# Fitting a nanobody to a bacterial CBS domain-containing protein

The binder, a nanobody, covers a patch of loops and helices on a bacterial CBS domain-containing protein. This surface offers acidic side chains, nonpolar spots and exposed backbone.

Target sequence: MELKDITKEAVTISEYATLAEAIDMMLTAHTNTLLVTDENGILVGEVSVSDLFDGIMPRNIDGDNALAFMESEAAFAEAVHAAHDTAVSDFMSCDFDSVHPNSSLMEVASIAIAHNRGRIPVVDHEDKPIGMISRQGLKHILGRFLHQK

Starting binder: QVQLVESGGGLVQAGDSLRLACAASGITDRIKIMGWFRQAPGKEREYIARIRTTGDSGYYADSVKGRYTISRDNAKNTAYLQMNSLKPEDTANYYCAASGGKPRFWDPEAYDYWGQGTQVTVSS

Predicted structure:
Amino acid sequence: MELKDITKEAVTISEYATLAEAIDMMLTAHTNTLLVTDENGILVGEVSVSDLFDGIMPRNIDGDNALAFMESEAAFAEAVHAAHDTAVSDFMSCDFDSVHPNSSLMEVASIAIAHNRGRIPVVDHEDKPIGMISRQGLKHILGRFLHQK
Amino acid sequence: QVQLVESGGGLVQAGDSLRLACAASGITDRIKIMGWFRQAPGKEREYIARIRTTGDSGYYADSVKGRYTISRDNAKNTAYLQMNSLKPEDTANYYCAASGGKPRFWDPEAYDYWGQGTQVTVSS
């Protein structure tokens, strides 16, 4: 098993795209994670589903108060519509670690353990995204070492 | 394990420019964002600007957009805030902050490391 065997195609979005476009991209591509690129195609962030919800919340409300804020469908719909044109750069996470196609399976496992990563971008030597290792890929790493010699 | 030291504050007149610097030292390899906040007396800390340590894009609060420019010198682990067309309303203590890249960049709690602040006073 090599890293390419557990690397799936990256779904990317521009940091200048909107929250609405990010939602639609996840729905259309059937993915829970987008890799965010700058104007040069360099990986600069990620968007998870939780990041989408954070992008919808007013800036003065944290997760502890989210239930009180979202007491009705109408209030939630208003929040989504008010946030629809928010730039991806305003709610993305920059807290990621990436690997290269020639990275070892042990390097990937080390990142997953040491930094509690469930998804790991794969980038080329110019830091442009070429793939992603998902939780399924991480599971296959464990399976390989369980059954190895 | 990261220390941030601001410099470049002072007293200036309205319309003047000023350049703040924030030097980072220590174990900086996990820093993904450097940012600037300001706090006027009796007010809460206000987000001003941020810059990624990868890709070097700067982002700004609406209150300073067009007047301030954030930049970074990788060799010195230093972020700079160029402040132009200063107004008396810009008078505040300016703080540098650093983060591993968590979302909610406007929230001071998203930042793990803070400088001591540097005072900027703009007289009319």

Numbering runs sequentially along each chain, without an antibody scheme, and CDR1 to CDR3 are the binder's recognition loops. All structures and outcomes here come from computation, not from an assay. Each candidate is built from and compared with the best design so far, called the reference.

## 1. R104F

Problem: Is predicted binding diminished in the R104F candidate?

Solution: Yes, greatly. In CDR3, Arg104 hydrogen-bonds to the backbone of target Ile61, which a phenylalanine side chain cannot do. The candidate has no reliable placement on the target, so the cause is uncertain. The starting design remains the reference.

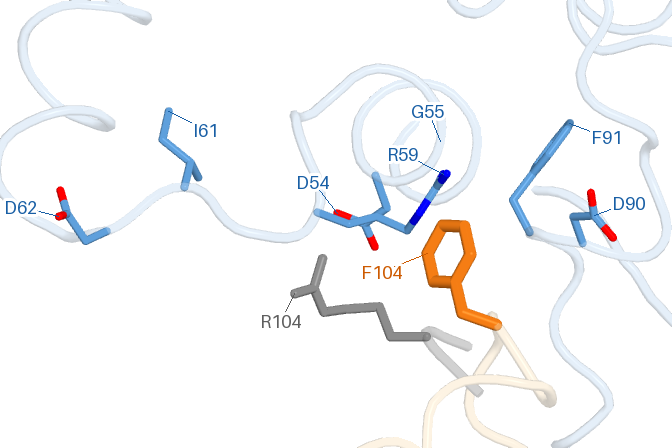
R104F, with the old side chain gray, the new one orange and target residues, including Arg59 and Ile61, blue. Each close-up shows one of several predicted models, with close polar atoms joined by dashes; the discussion ignores those that don't recur across predictions.

## 2. I33F

Problem: Should I33F bind better or worse than the reference?

Solution: Far worse, by prediction, and it is dropped. Ile33 in CDR1 rests against target Cys94. A bulkier ring may crowd that spot, though no trustworthy complex emerges to confirm it.

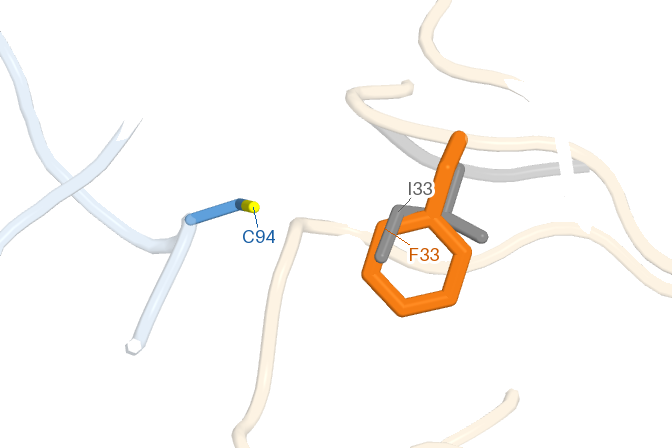
I33F beside target Cys94.

## 3. R30H/R104L

Problem: How does R30H/R104L affect expected affinity?

Solution: Expected affinity falls sharply, and neither change is kept. Arg30 in CDR1 forms a salt bridge with target Asp97 and touches target His115, though it lies near the target's like-charged Arg117. Replacing both arginines leaves the binding geometry unresolved, and their effects cannot be separated.

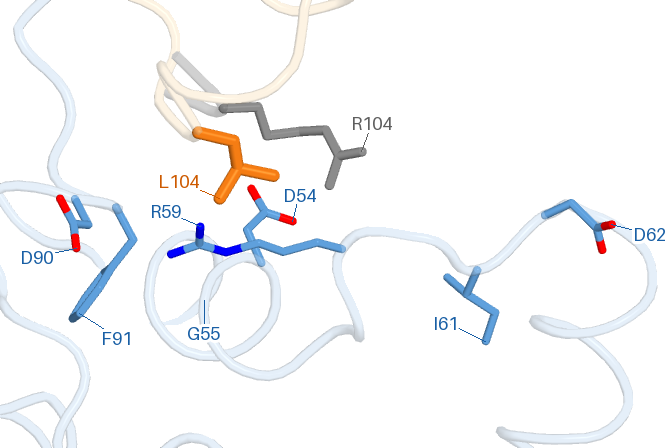
R104L near target Arg59, Ile61 and Asp90.

## 4. R52M/G101S/F105L

Problem: Does R52M/G101S/F105L weaken predicted binding?

Solution: Yes, severely, so the reference stands. Arg52 in CDR2 pairs with target Glu15 and leans on target Val44 and Cys94. In CDR3, Gly101 bonds backbone to backbone with target Cys94 and Asp95, while Phe105 lies against target Arg59 and Asp90. Methionine cannot keep the salt bridge, but with three changes and no dependable structure, that is only one possible cause.

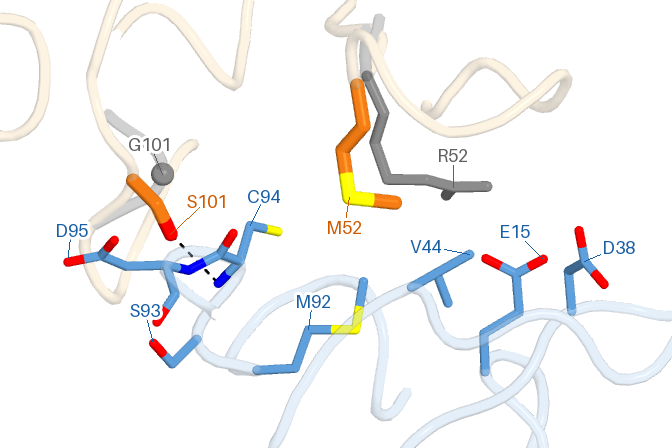
R52M and G101S with target Glu15, Val44, Cys94 and Asp95.

## 5. T54I

Problem: Before ordering T54I, should you expect better or worse binding?

Solution: Better; predicted binding improves, and T54I enters the reference. Thr54 in CDR2 grazes target Leu43 and Val44. Isoleucine also brushes target Ile42 and Phe96. The contacts stay light, but a larger nonpolar side chain plausibly suits this greasy patch.

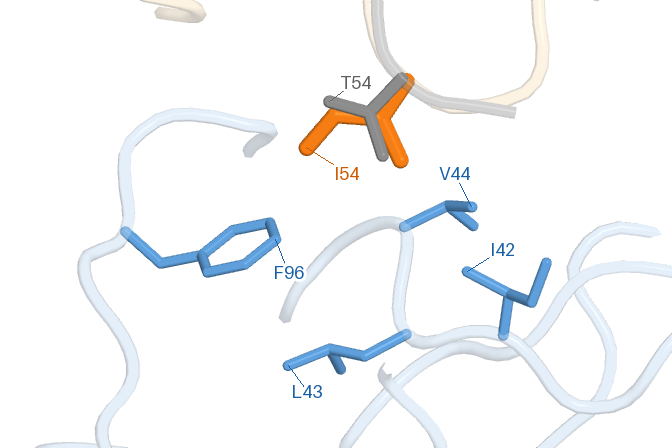
T54I among target Ile42, Leu43, Val44 and Phe96.

## 6. R30Q/Y59S

Problem: What does R30Q/Y59S do to computed affinity?

Solution: Computed affinity decreases, and the pair is discarded. Binder Gln30 loses the salt bridge to target Asp97 and only skims target His115. In CDR2, Ser59 gives up tyrosine's hydrogen bond to target Glu15 and its contact with target Ser89. Either loss could be responsible.

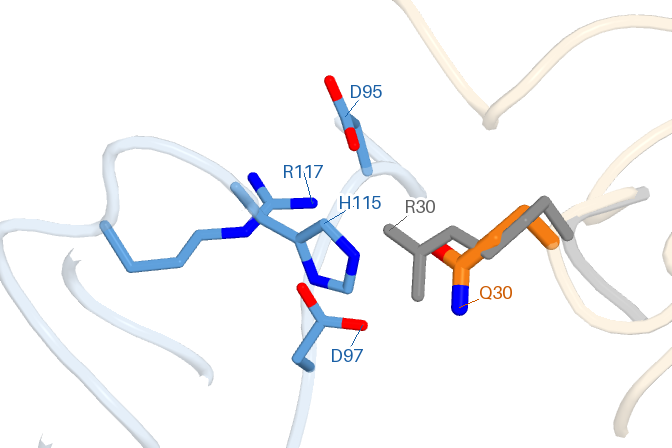
R30Q with target Asp97, His115 and Arg117.

## 7. Y59K/G101P

Problem: Is modelled binding reduced by Y59K/G101P?

Solution: Yes, drastically, and the reference holds. Lysine removes the binder's phenol group facing target Glu15. Proline lacks an amide hydrogen and restricts the backbone, which could disrupt pairing with target Cys94 and Asp95. Without a credible complex, these explanations remain inferences.

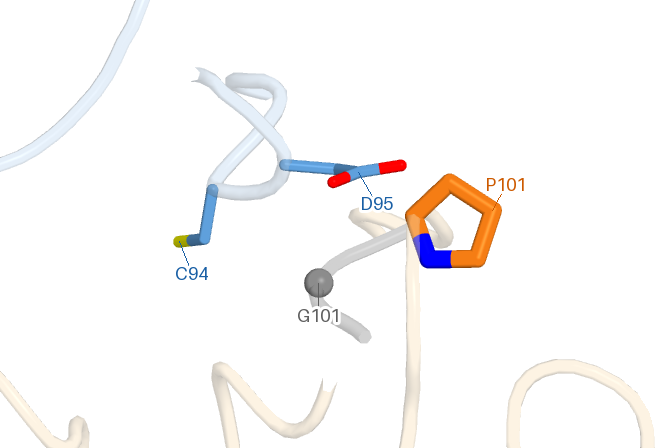
G101P beside target Cys94 and Asp95.

## 8. R104F

Problem: With Ile54 in the binder, should R104F bind better or worse than the reference?

Solution: Worse; predicted binding drops, so it is set aside. Binder Arg104 now only grazes target Arg59. Phe104 meets target Asp54, Gly55, Arg59, Asp90 and Phe91 and makes a backbone bond with that Asp90. However, binder Arg50 and Tyr59 release target Ser89, and binder Pro103 moves from target Ser93 to Phe91 and Met92. These losses may outweigh the gains.

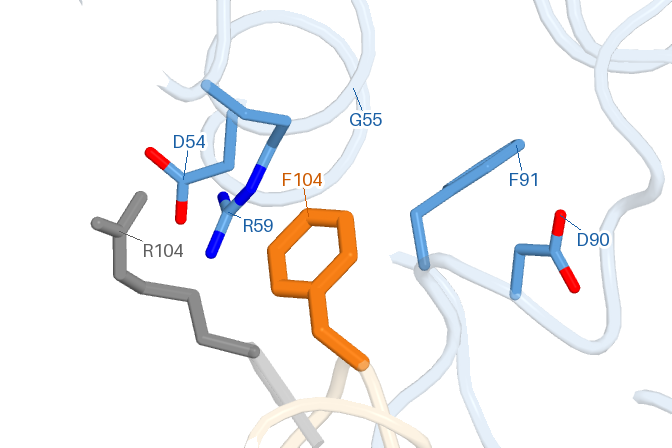
R104F with target Asp54, Arg59, Asp90 and Phe91.

## 9. R52Y/F105K/W106D

Problem: What effect does R52Y/F105K/W106D have on predicted affinity?

Solution: Predicted affinity falls steeply, and nothing carries forward. The changes remove the salt bridge to target Glu15 and both CDR3 rings touching target Arg59. Binder Asp106 might also be repelled by target Asp90, but no convincing arrangement is available to check.

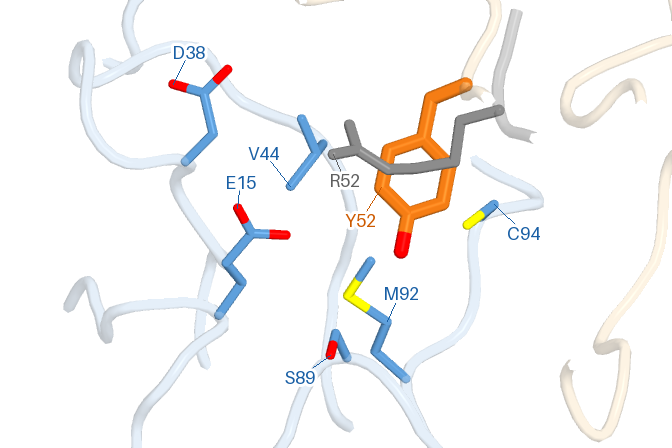
R52Y near target Glu15, Val44 and Cys94.

## 10. I54L/Y59I

Problem: Is expected binding diminished in I54L/Y59I?

Solution: Yes, and the reference is unchanged. Binder Leu54 settles against target Ile42. Binder Ile59 still touches target Ser89 but cannot hydrogen-bond to target Glu15, and binder Arg50 loses its bond to that serine. The missing hydroxyl is a plausible cause, as in candidate 6, though neither isolates it.

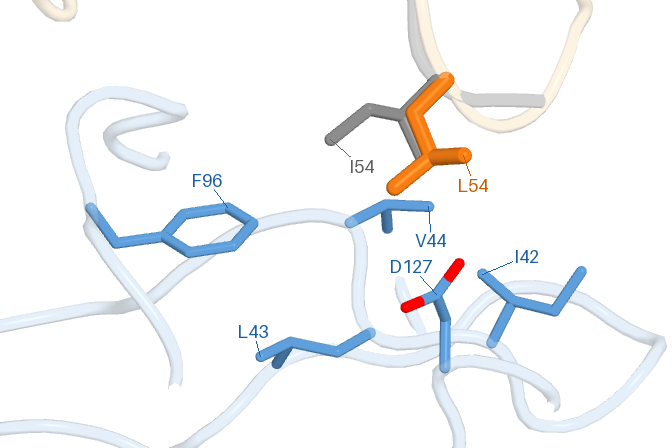
I54L among target Ile42, Leu43, Val44 and Phe96.

## 11. P103G/F105Y/E109S

Problem: If you ordered P103G/F105Y/E109S, would you expect better or worse binding?

Solution: Better; modelled binding improves, and all three CDR3 changes join the reference. Binder Tyr105 trades target Arg59 for Phe91, stays against target Asp90, and adds hydrogen bonds to the backbones of target Asp90 and Met92. Gly103 gives up proline's contact with target Ser93, which binder Lys102 now engages. Binder position 109 makes no lasting contact before or after. Glycine may let the loop resettle, but the credit belongs to the set.

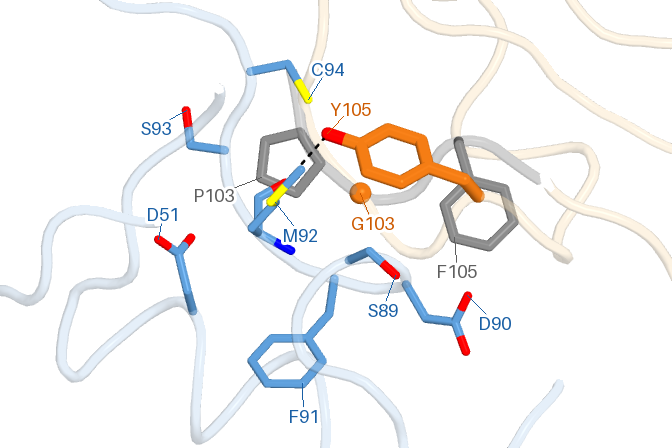
F105Y and P103G with target Asp90, Phe91, Met92 and Ser93.

## 12. R52K

Problem: How does R52K affect computed affinity?

Solution: Computed affinity decreases greatly, so arginine stays. Binder Lys52 pairs with target Asp95 and Asp97 instead of Glu15, and the nanobody shifts. Binder Ile54 leaves target Phe96, and binder Trp106 leaves target Arg59. Charge alone seems insufficient: arginine's reach and forked tip probably help position the binder.

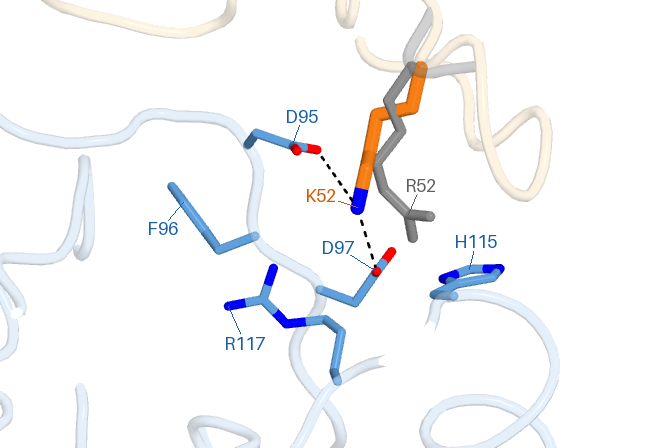
R52K, with the old binder overlaid on the new pose, near target Asp95, Phe96 and Asp97.

## 13. R104K

Problem: Does R104K diminish predicted binding?

Solution: No, it is about the same, and the reference is retained. Like arginine, binder Lys104 hydrogen-bonds to the backbones of target Asp54 and Met57, although it no longer rests against the methionine. Either positive donor apparently serves here.

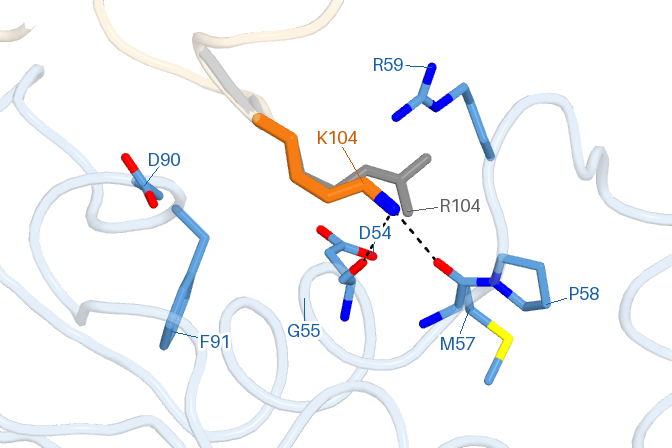
R104K with target Asp54, Met57 and Arg59.

## 14. Y59G/R104Y/Y105R

Problem: Should Y59G/R104Y/Y105R bind better or worse than the reference?

Solution: Worse; expected binding drops, and the set is left behind. Binder Gly59 loses hold of target Glu15 and Ser89. Binder Tyr104 turns to target Gly55, Thr86 and Phe91, while Arg105 keeps both bonds to the target backbone but loses its own contact with Phe91. Removing binder Tyr59 again accompanies a decline, though the other changes may contribute.

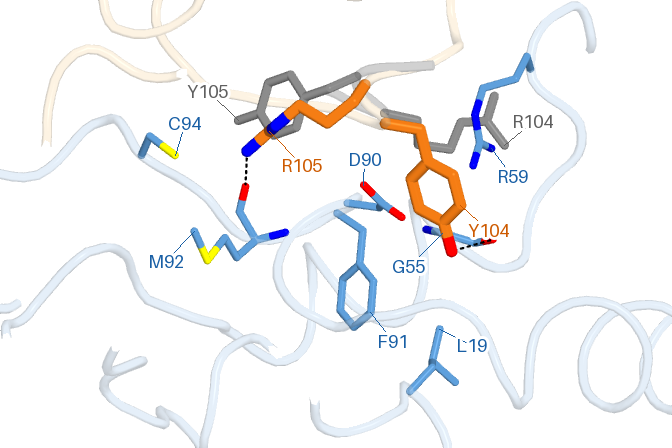
R104Y and Y105R with target Gly55, Asp90, Phe91 and Met92.

## 15. R104F/W106R

Problem: What does R104F/W106R do to predicted affinity?

Solution: Predicted affinity increases, and both changes are kept. Binder Phe104 exchanges arginine's hydrogen bonds for contacts with target Arg59, Thr86 and Asp90. Where Trp106 lay against target Arg59 and Asp90, Arg106 forms a salt bridge with the aspartate. R104F alone fares poorly in earlier references, so it may depend on this new charge or on the loop changes from candidate 11.

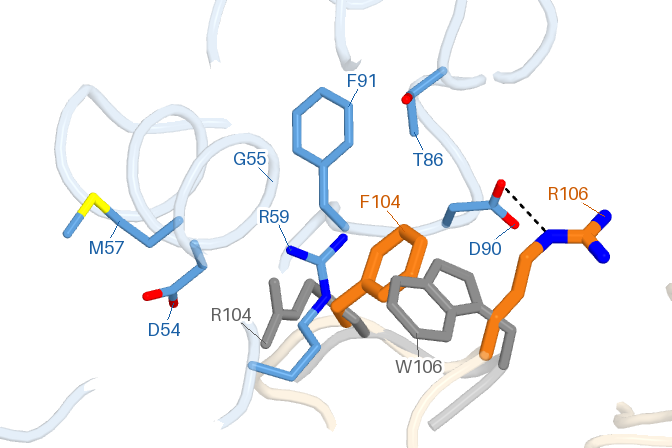
R104F and W106R with target Arg59, Thr86 and Asp90.

## What this target wants

The best design carries T54I/P103G/R104F/F105Y/W106R/E109S. It is predicted to bind far better than the start, with a confidently modelled interface.

Final binder: QVQLVESGGGLVQAGDSLRLACAASGITDRIKIMGWFRQAPGKEREYIARIRTIGDSGYYADSVKGRYTISRDNAKNTAYLQMNSLKPEDTANYYCAASGGKGFYRDPSAYDYWGQGTQVTVSS

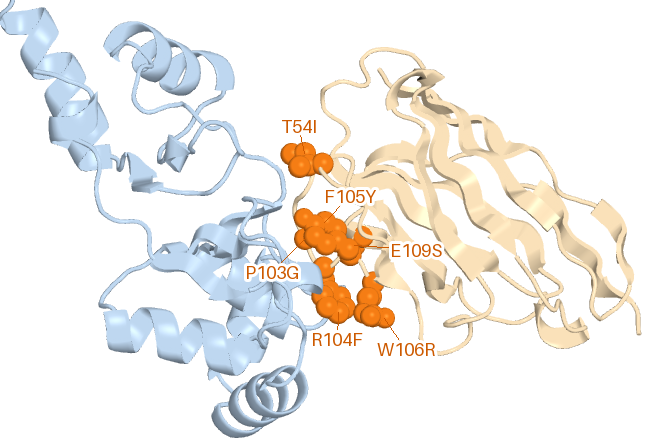
The final complex, with the target pale blue, the binder pale orange and side chains that differ from the start as orange spheres.

In the binder's CDR2, the predictions favor Arg52 and Tyr59 holding target Glu15, with nonpolar Ile54 beside target Phe96. In CDR1, they prefer isoleucine to phenylalanine at position 33, against target Cys94.

In CDR3, they favor Gly101 and Tyr105 bonding to the target backbone between Asp90 and Cys94, with flexible Gly103 between them. Binder Arg106 joins Arg50 in pairing with target Asp90. Binder position 104 depends on context: lysine can stand in for arginine, while phenylalanine is favored only alongside Arg106 in the altered loop.

The predictions argue against replacing binder Arg52, even with lysine. More tentatively, since these changes come only in combinations, they disfavor giving up binder Arg30, Tyr59 or Gly101, or placing an acidic side chain at position 106.